Designing a minibinder against allophanate hydrolase

The target, allophanate hydrolase from Hyphomonadaceae (possibly a single domain of it): MKLADRFMVELLGDDCIRISGAAVAELRAVSSNLRNSEDWLAVVDGIEDCVVQFDPVKYLPDEALGLLSGLTEDMLVAGSEELEEPLDLAVSFSQADALDLKDISAALSLSEDEIIQRLVSAELRVDMMGFTPGFAYMSGLDDSMSVPRLKTPRQNVPAGSLGIAGGKCGTYALAGPGGWSIVGRVVSPLFDPERENPFLLKNGQRVRLKRVDVR

The starting binder, 65 residues long: DDFYYYFGDDDPSVQRENNKLFLKVVKSGKDRKVYEEARKIYKEEIEKGYPGAYWLIERLEELFQ

This is the structural model for those sequences.
Amino acid sequence: MKLADRFMVELLGDDCIRISGAAVAELRAVSSNLRNSEDWLAVVDGIEDCVVQFDPVKYLPDEALGLLSGLTEDMLVAGSEELEEPLDLAVSFSQADALDLKDISAALSLSEDEIIQRLVSAELRVDMMGFTPGFAYMSGLDDSMSVPRLKTPRQNVPAGSLGIAGGKCGTYALAGPGGWSIVGRVVSPLFDPERENPFLLKNGQRVRLKRVDVR
Amino acid sequence: DDFYYYFGDDDPSVQRENNKLFLKVVKSGKDRKVYEEARKIYKEEIEKGYPGAYWLIERLEELFQ
């Protein structure tokens, strides 16, 4: 595989491929190109690698490896991550929307404004879409923002809720149960059944949170 | 008890199939037949011991109201 001559490529378990052995910039170019493809369920950047997940119902491992052989040097040079603009998400941090912000403030010994400031300053990226339809797992939070999951999950987390747990940030596109601490609510719809793409967020999407006041 | 409230679930392949099915119904433009087929699949998963699918049925019902 032409890309494999440049990278170390290895299967992990039944449904993942680890790509490594190259400079970080080259790994980011690869992961960026793979995120533009609909063939991969998840694309996750590590410090020295990139791990991609394929659908084991659709692809045998050899077929998934074959998808990687289609990459070219032109795609790597494009560096599409540098060309993508982050998506701005407007977030309400009002007390009615930020259900756990006071508890998180106490647990971290940070004021609510400090927590909000760290959220809006974060350069977030969707690592994976999963759990429920349109739920986005995002990395990029400051290390100080790590909290455990709720001891008792909520049965009805409102649609749009912004949660944190274990150093990750997440968004609920649909109302439903959830165990993350809720610190705000995305005010624009993350799910709209009338859109061409009903879920706004996708794997690899860069995100920036913007504080807004709502009544 | 399965950890359906998660956010780092150990078996994401089941979740992904359920989510693909959800999206299929949404993209069908409220096709009643597609919806009823999906609802049947979710109910079978609940009976097999994957009760997290029940709230997916609830969300789909809201779309068809």
């Amino acid at each position: 595989m032409k890309l494999a001559d440049r990278f170390m490529v290895e299967l992990l378990g039944d449904d993942c491929i680890r790509i490594s052995g190259a400079a970080v910039a080259e790994l980011r170019a690869v992961s960026s190109n793979l995120r533009n493809s609909e063939d991969w369920l998840a694309v996750v950047d590590g410090i020295e690698d990139c791990v991609v997940q394929f659908d084991p119902v659709k692809y045998l491992p050899d077929e998934a490896l074959g998808l990687l052989s289609g990459l070219t040097e032109d795609m790597l040079v494009a560096g599409s991550e540098e060309l993508e603009e982050p998506l701005d998400l407007a977030v309400s941090f009002s007390q009615a929307d930020a259900l756990d912000l006071k508890d998180i403030s106490a647990a971290l010994s940070l004021s609510e404004d400090e927590i909000i400031q760290r959220l809006v300053s974060a350069e977030l990226r969707v690592d994976m879409m999963g759990f429920t339809p349109g739920f986005a797992y995002m990395s990029g939070l400051d290390d100080s923002m790590s909290v455990p999951r709720l001891k008792t999950p909520r049965q009805n987390v409102p649609a749009g809720s912004l949660g944190i747990a274990g150093g990750k940030c997440g968004t609920y596109a649909l109302a439903g149960p959830g165990g993350w601490s809720i610190v705000g609510r995305v005010v624009s719809p993350l799910f709209d059944p009338e859109r061409e793409n009903p879920f706004l967020l996708k794997n690899g999407q860069r995100v920036r949170l913007k504080r807004v006041d709502v009544r | 008890d399965d950890f359906y409230y998660y956010f780092g679930d150990d078996d994401p392949s089941v979740q992904r199939e359920n989510n693909k099915l959800f999206l299929k119904v949404v993209k069908s433009g409220k096709d009643r037949k597609v919806y009823e087929e999906a609802r049947k699949i979710y109910k079978e998963e609940i009976e097999k011991g994957y009760p997290g699918a029940y709230w997916l049925i609830e969300r789909l019902e809201e779309l068809f109201q």

The site consists mostly of target loops rich in aromatic residues, proline and glycine. The binder's first and third helices cover a hydrophobic patch formed by target P133, L174, F191, P193, P198 and F199, while its N-terminal loop lies against target F131, Y137, R149 and G178 to W180.

All structures and effects on binding here come from a computational model's assessment of the interface, and none is measured. Each variant makes substitutions in the binder and is compared with the parent sequence, the best design up to that point.

1. If we swap in Y6V+Q15V+V26L, does the binder hold the target differently? In the parent, Y6 touches target Y137 and W180, Q15 meets target F131, and V26 rests on target F191, P193 and P198. Result: Yes, its predicted hold is far weaker. No reliable pose emerges, so the lost aromatic ring and the two helix changes all remain possible causes.

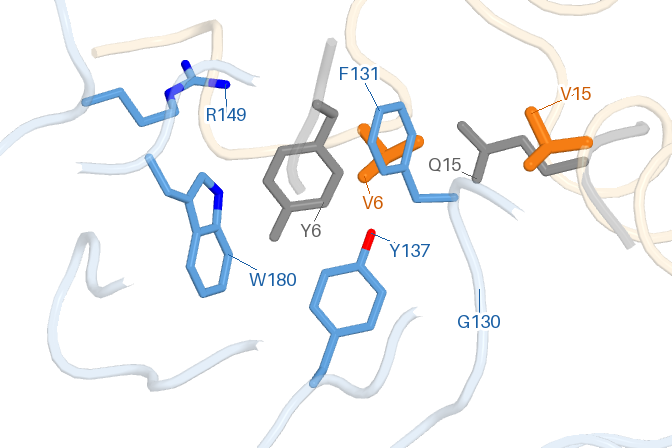
Y6V+Q15V near target F131, Y137 and W180, with old side chains gray, new ones orange and target residues blue. In every panel, a dashed line is a polar contact in that particular model; the discussion ignores those that don't recur across predictions.

2. What does F3Y+V26P+W55S do to binding? Loop residue F3 has no steady contact, V26 sits on the hydrophobic patch, and W55 in the third helix touches target P177. Result: It weakens predicted binding. The model cannot place this variant with confidence. Proline may disrupt the first helix, and serine offers little of tryptophan's packing surface.

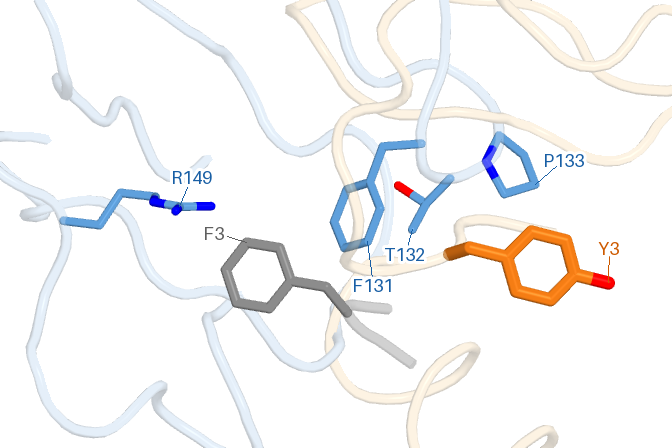
F3Y with target F131, T132, P133 and R149.

3. Can you say what R16E does to the interaction? R16, in the first helix, lies against target L41. Result: Nothing notable; the modelled interaction holds, and the parent stays. The binder shifts, bringing E16 against target V44 and binder D2 into a salt bridge with target R149. The charge at position 16 seems to matter little.

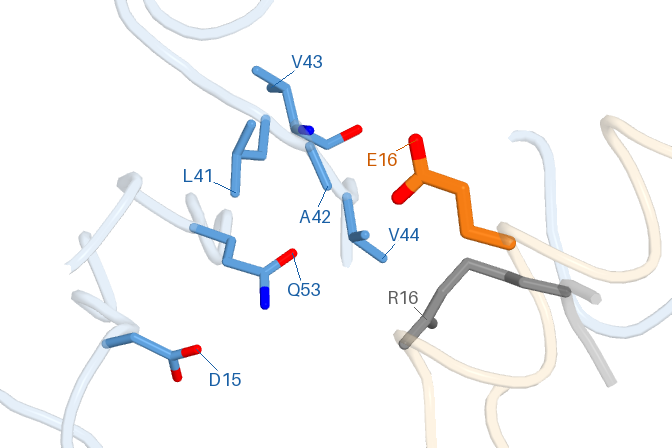
R16E with target D15, L41, V44 and Q53.

4. Does F22W strengthen the binder's hold? F22, in the first helix, nestles among target P133, L174, F191 and F199. Result: No, predicted binding stays roughly where it was, and F22 is retained. Tryptophan keeps the same partners, suggesting room for a larger ring. As the pose adjusts, gains such as binder Y4 on target P153 may offset losses such as binder R59's contacts with target L174 and A175.

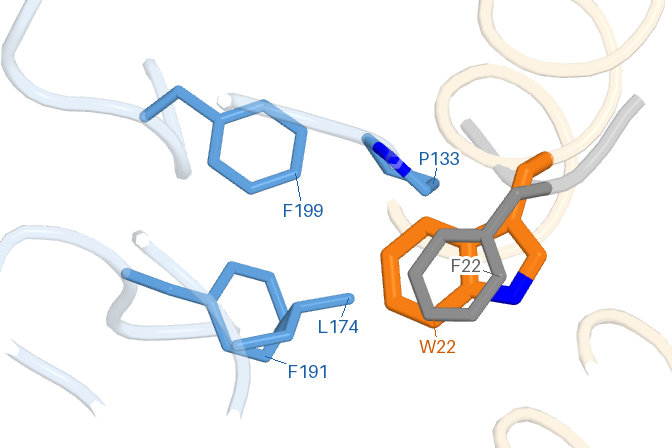
F22W with target P133, L174, F191 and F199.

5. With F7P+R16L+W55F swapped in, does the binder hold on differently? Loop residue F7 touches target F131, R149, G178 and G179; R16 meets target L41, and W55 target P177. Result: Yes, it is predicted to hold on better, and this becomes the parent sequence. In a shifted pose, P7 meets target F131 and P177, F55 covers target T132, G176 and P177, and L16 has no steady partner. Binder Y4 and Y6 reach target P153. Smaller rings may fit these loops more snugly, though no substitution can be credited alone.

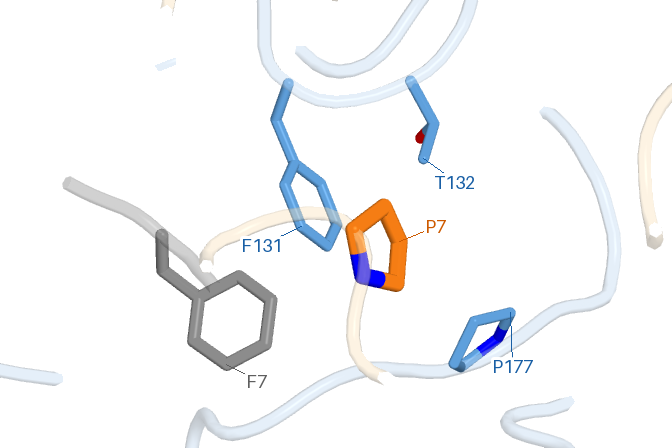
F7P with target F131, T132 and P177.

6. What does N19Y+K27R+F55N do to binding? In the first helix, N19 touches target T132 and P133, hydrogen-bonding to the former's backbone, and K27 touches target P198. F55 covers target T132, G176 and P177. Result: It greatly weakens predicted binding. There is no dependable pose to inspect, but tyrosine may be too large to replace asparagine's hydrogen bond, and N55 gives up a hydrophobic ring.

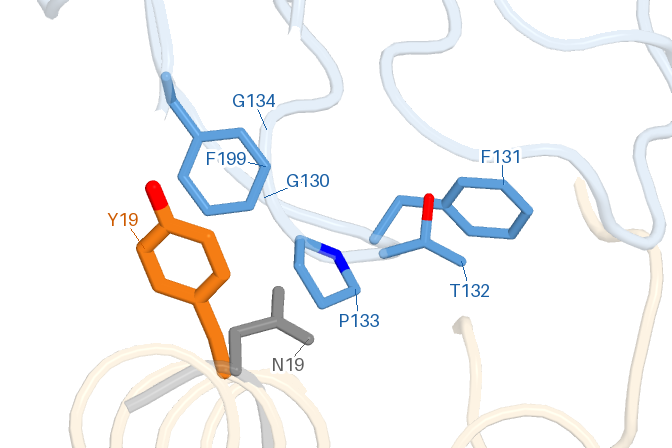
N19Y with target F131, T132, P133 and F199.

7. How does Y6F+P7F+R59F affect the interaction? Y6 touches target F131, P153, G178 and G179, and P7 target F131 and P177. R59, in the third helix, lies on target L174 and hydrogen-bonds to the backbone of target A175. Result: The modelled interaction loosens sharply, leaving the binder's placement uncertain. Phenylalanine cannot make arginine's side-chain hydrogen bond, although the loop substitutions could also contribute.

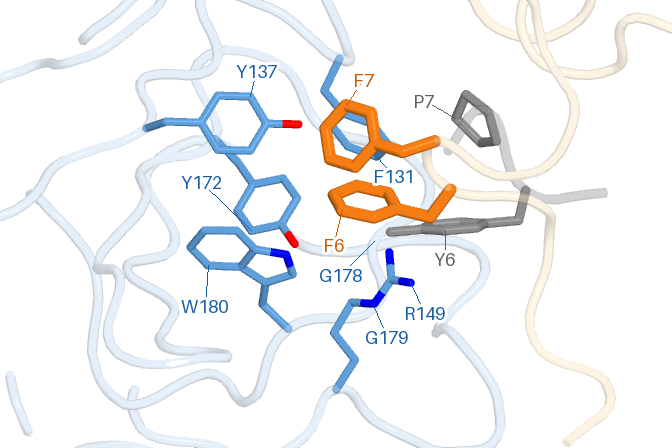
Y6F+P7F with target F131, R149, G178, G179 and W180.

8. Does F22Y strengthen the hold on the target? F22 still sits among target P133, L174, F191 and F199. Result: No, predicted binding gets much weaker. Y22 loses target F199, and the altered pose takes binder Y4 and Y6 off target P153. Since the larger tryptophan was tolerated in the earlier parent, the likely problem is a polar hydroxyl in a hydrophobic pocket.

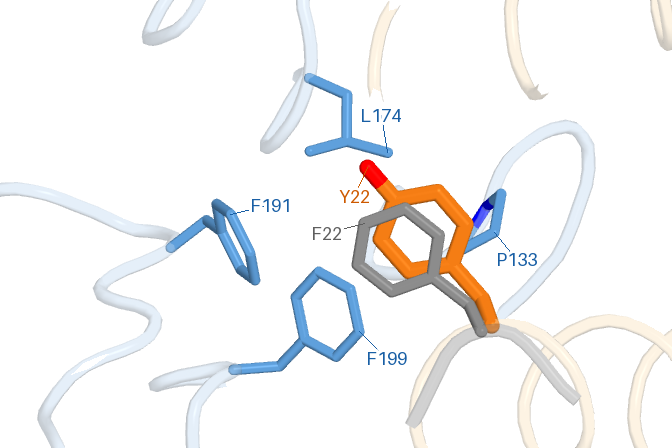
F22Y with target P133, L174, F191 and F199.

9. If we swap in L23V+F55W+L56Y, does the hold change? These helix residues touch target P198 and F199 (L23), target T132, G176 and P177 (F55), and target P133 (L56). Result: Yes, the predicted hold is far weaker. V23 loses target P198, W55 moves onto target T132, P133 and L174, and Y56 hydrogen-bonds to the backbone of target F131. Binder R59 loses target L174 and A175, so the added bulk may displace the third helix.

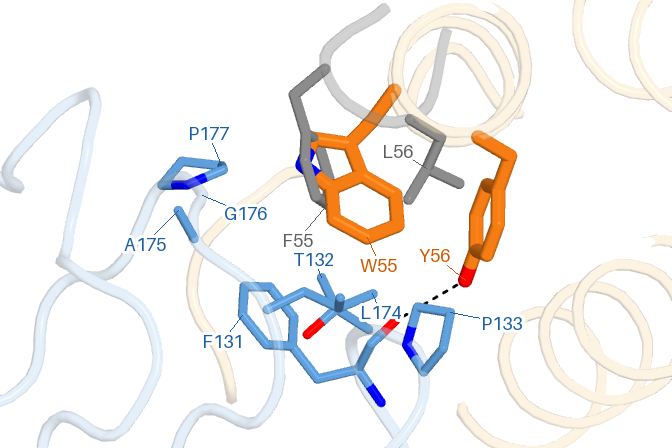
F55W+L56Y with target F131, T132, P133, L174 and P177.

10. What does F55L do to binding? The parent's ring lies over target T132, G176 and P177. Result: It weakens computed binding severely, and no trustworthy pose remains. Leucine is also hydrophobic, which suggests that this glycine and proline surface prefers the broad, flat face of an aromatic ring.

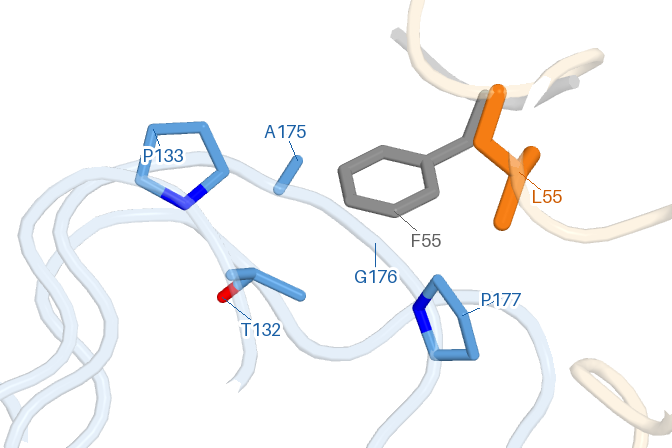
F55L with target T132, G176 and P177.

11. Can you say what P7K+K30R+R59D does to the interaction? P7 touches target F131 and P177, loop residue K30 forms a salt bridge with target E194, and R59 engages target L174 and A175. Result: It greatly loosens the predicted interaction. With no settled pose, the cause is uncertain. Lysine removes proline's rigidity, and aspartate cannot donate arginine's hydrogen bond.

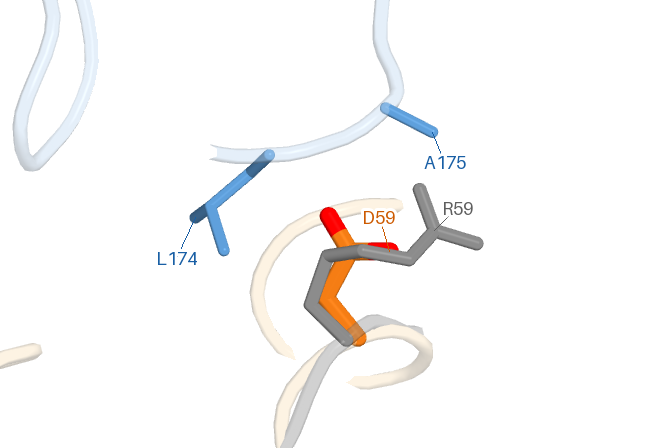
R59D with target L174 and A175.

12. Does P7R+G8F+R59V strengthen the binder's hold? P7 rests on target F131 and P177, G8 just grazes target F131, and R59 meets target L174 and A175. Result: No, predicted binding is far weaker. The model finds no convincing arrangement. Bulky loop residues may fit poorly, or losing R59's hydrogen bond may be costly.

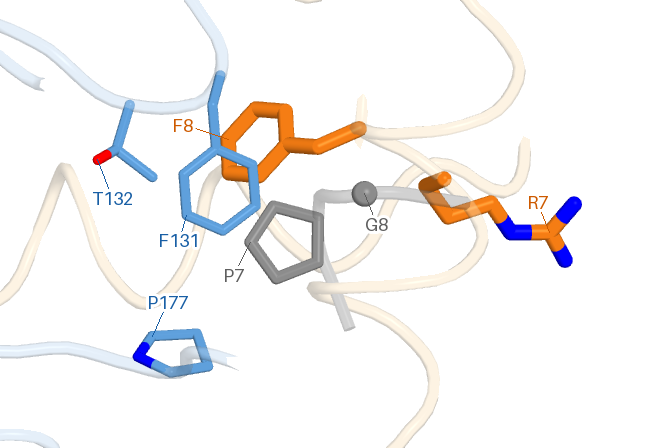
P7R+G8F with target F131, T132 and P177.

13. If we swap in Q15F, does the binder hold on differently? Q15, in the first helix, leans on target F131. Result: Yes, it loses much of its predicted hold. F15 still touches target F131, but binder Y4 leaves target P153 and binder P7 leaves target P177. The rigid ring may force a pose that suits the N-terminal loop less well.

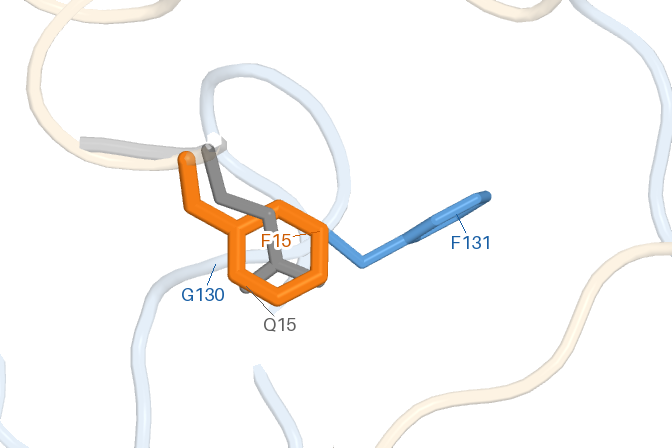
Q15F with target G130 and F131.

14. What does G8E+K20R+G52I do to binding? G8 only brushes target F131, while K20 in the first helix and G52 in the third have no steady contacts. Result: It strengthens predicted binding, and all three substitutions enter the parent sequence. E8 fits against target F131, G178 and W180 and hydrogen-bonds to the backbone of target G179. I52 covers target T132 and P177, while R20 scarcely reaches target Q53. In the adjusted pose, binder Y6 gains a hydrogen bond to the backbone of target K151, and binder F55 leaves target T132. Filling space beside the two glycines probably helps, though their contributions are not separated.

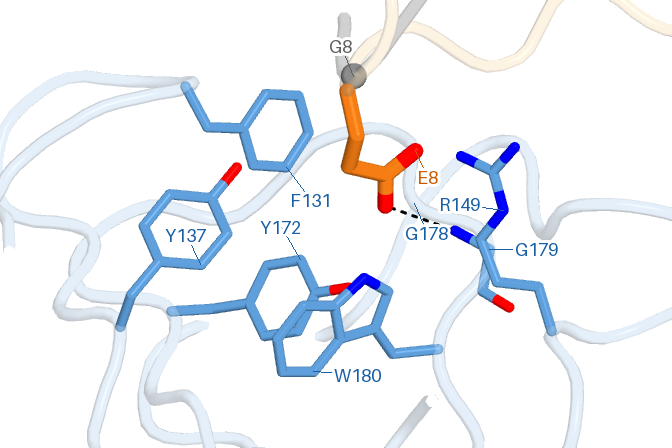
G8E with target F131, Y172, G178, G179 and W180.

15. How does Y6S+D10Y+Y35F affect the interaction? Y6 now lies against target R149, P153 and G179 and hydrogen-bonds to the backbone of target L150 and K151. D10 in the loop and Y35 in the second helix lack steady contacts. Result: It loosens the modelled interaction. S6 engages only target R149, with a hydrogen bond, and Y10 grazes target F131. Binder P7 loses target P177, and binder E8 loses target F131 and G178, suggesting that Y6 helps seat the loop.

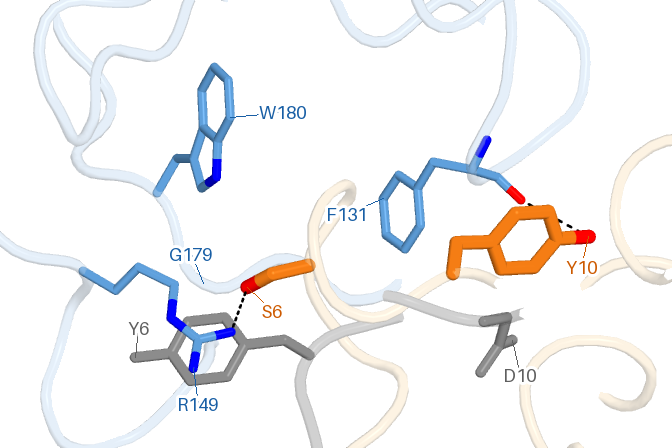
Y6S+D10Y with target F131, R149, G179 and W180.

16. Does Y6S+D10Y+P12L strengthen the hold? Y6 bridges the target loops carrying R149 and G179, whereas D10 and the first helix's P12 have no steady partners. Result: No, predicted binding gets much weaker. S6 hydrogen-bonds to target R149, Y10 meets target F131 and L12 meets target V51, but binder P7 and E8 lose the same contacts as in variant 15. The steeper decline may reflect losing proline near the helix's start; the contacts do not settle this.

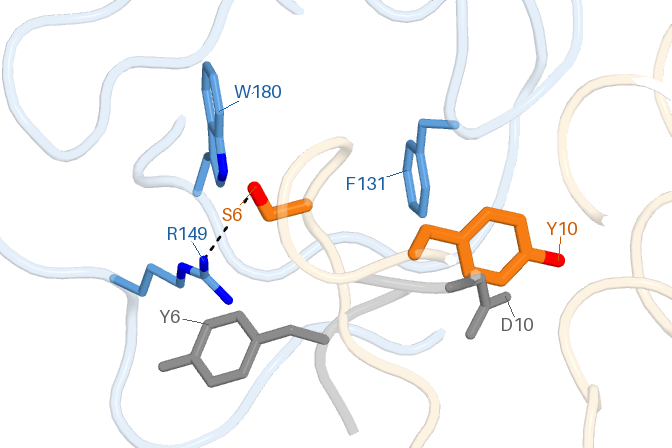
Y6S+D10Y with target F131, R149 and W180.

17. With Y5L swapped in, does the hold change? Loop residue Y5 makes only glancing contact with target P153. Result: Yes, the predicted hold weakens. L5 makes the same marginal contact, while binder Y6 loses target G179. The tyrosine at position 5 may support the loop's shape indirectly.

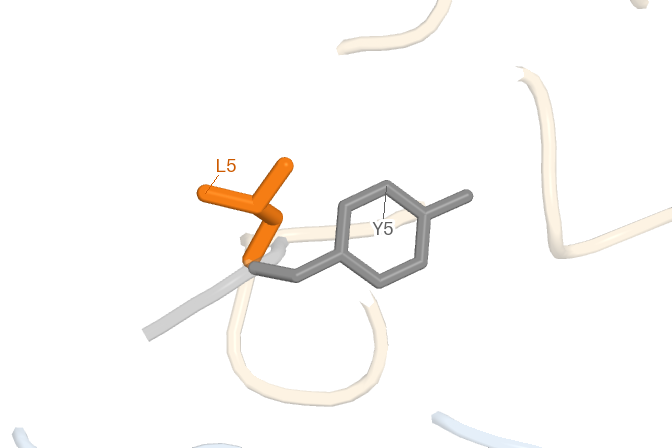
Y5L, with no target residue near enough to be drawn.

18. What does Y4P do to binding? Y4, in the N-terminal loop, rests against target P153. Result: It strengthens predicted binding and is kept. P4 has no steady contact itself, but binder D1 and F3 form backbone-to-backbone hydrogen bonds with target Q155 and P153, respectively, and binder D2 meets target T152. Binder Y6 gives up its hydrogen bond to target K151. Proline probably restricts the chain to a shape that pairs with this target loop.

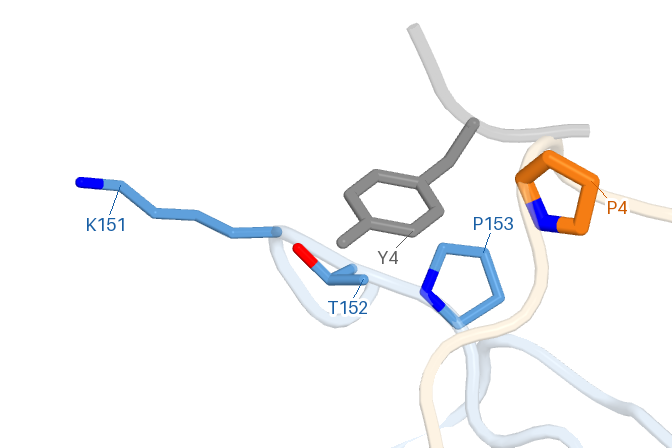
Y4P with target K151, T152 and P153.

The best design is variant 18, which carries Y4P+F7P+G8E+R16L+K20R+G52I+W55F and is predicted to bind far better than the start, with a confidently modelled interface: DDFPYYPEDDDPSVQLENNRLFLKVVKSGKDRKVYEEARKIYKEEIEKGYPIAYFLIERLEELFQ

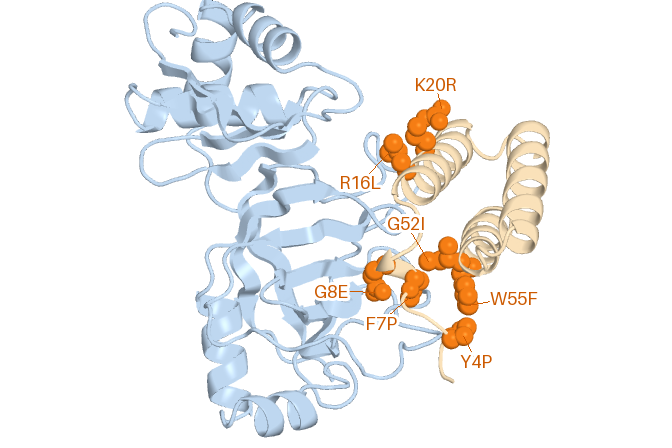
The whole final complex, with the target pale blue, the binder pale orange and side chains that differ from the start as orange spheres.

The predictions favor a binder whose helices cover the target's hydrophobic patch with nonpolar side chains: F22, L23, V26, L56 and L63. Beside target P177, they favor an aromatic ring at binder position 55, accompanied in the best design by I52. Binder Q15 rests on target F131, while binder N19 and R59 hydrogen-bond to the target backbone, though neither of those two is tested alone.

In the binder's N-terminal loop, the predictions favor prolines at 4 and 7, tyrosines at 5 and 6, and a glutamate at 8. In the final model, E8 hydrogen-bonds to target Y172 and G179, and binder D9 pairs with target R149. Within this loop, only the preferences at 4 and 5 rest on single substitutions. The clearest things to avoid in the binder are tyrosine at 22, phenylalanine at 15, and leucine at 55 or, less severely, at 5. Every combination that replaces binder Y6 or R59 is also predicted to bind less well.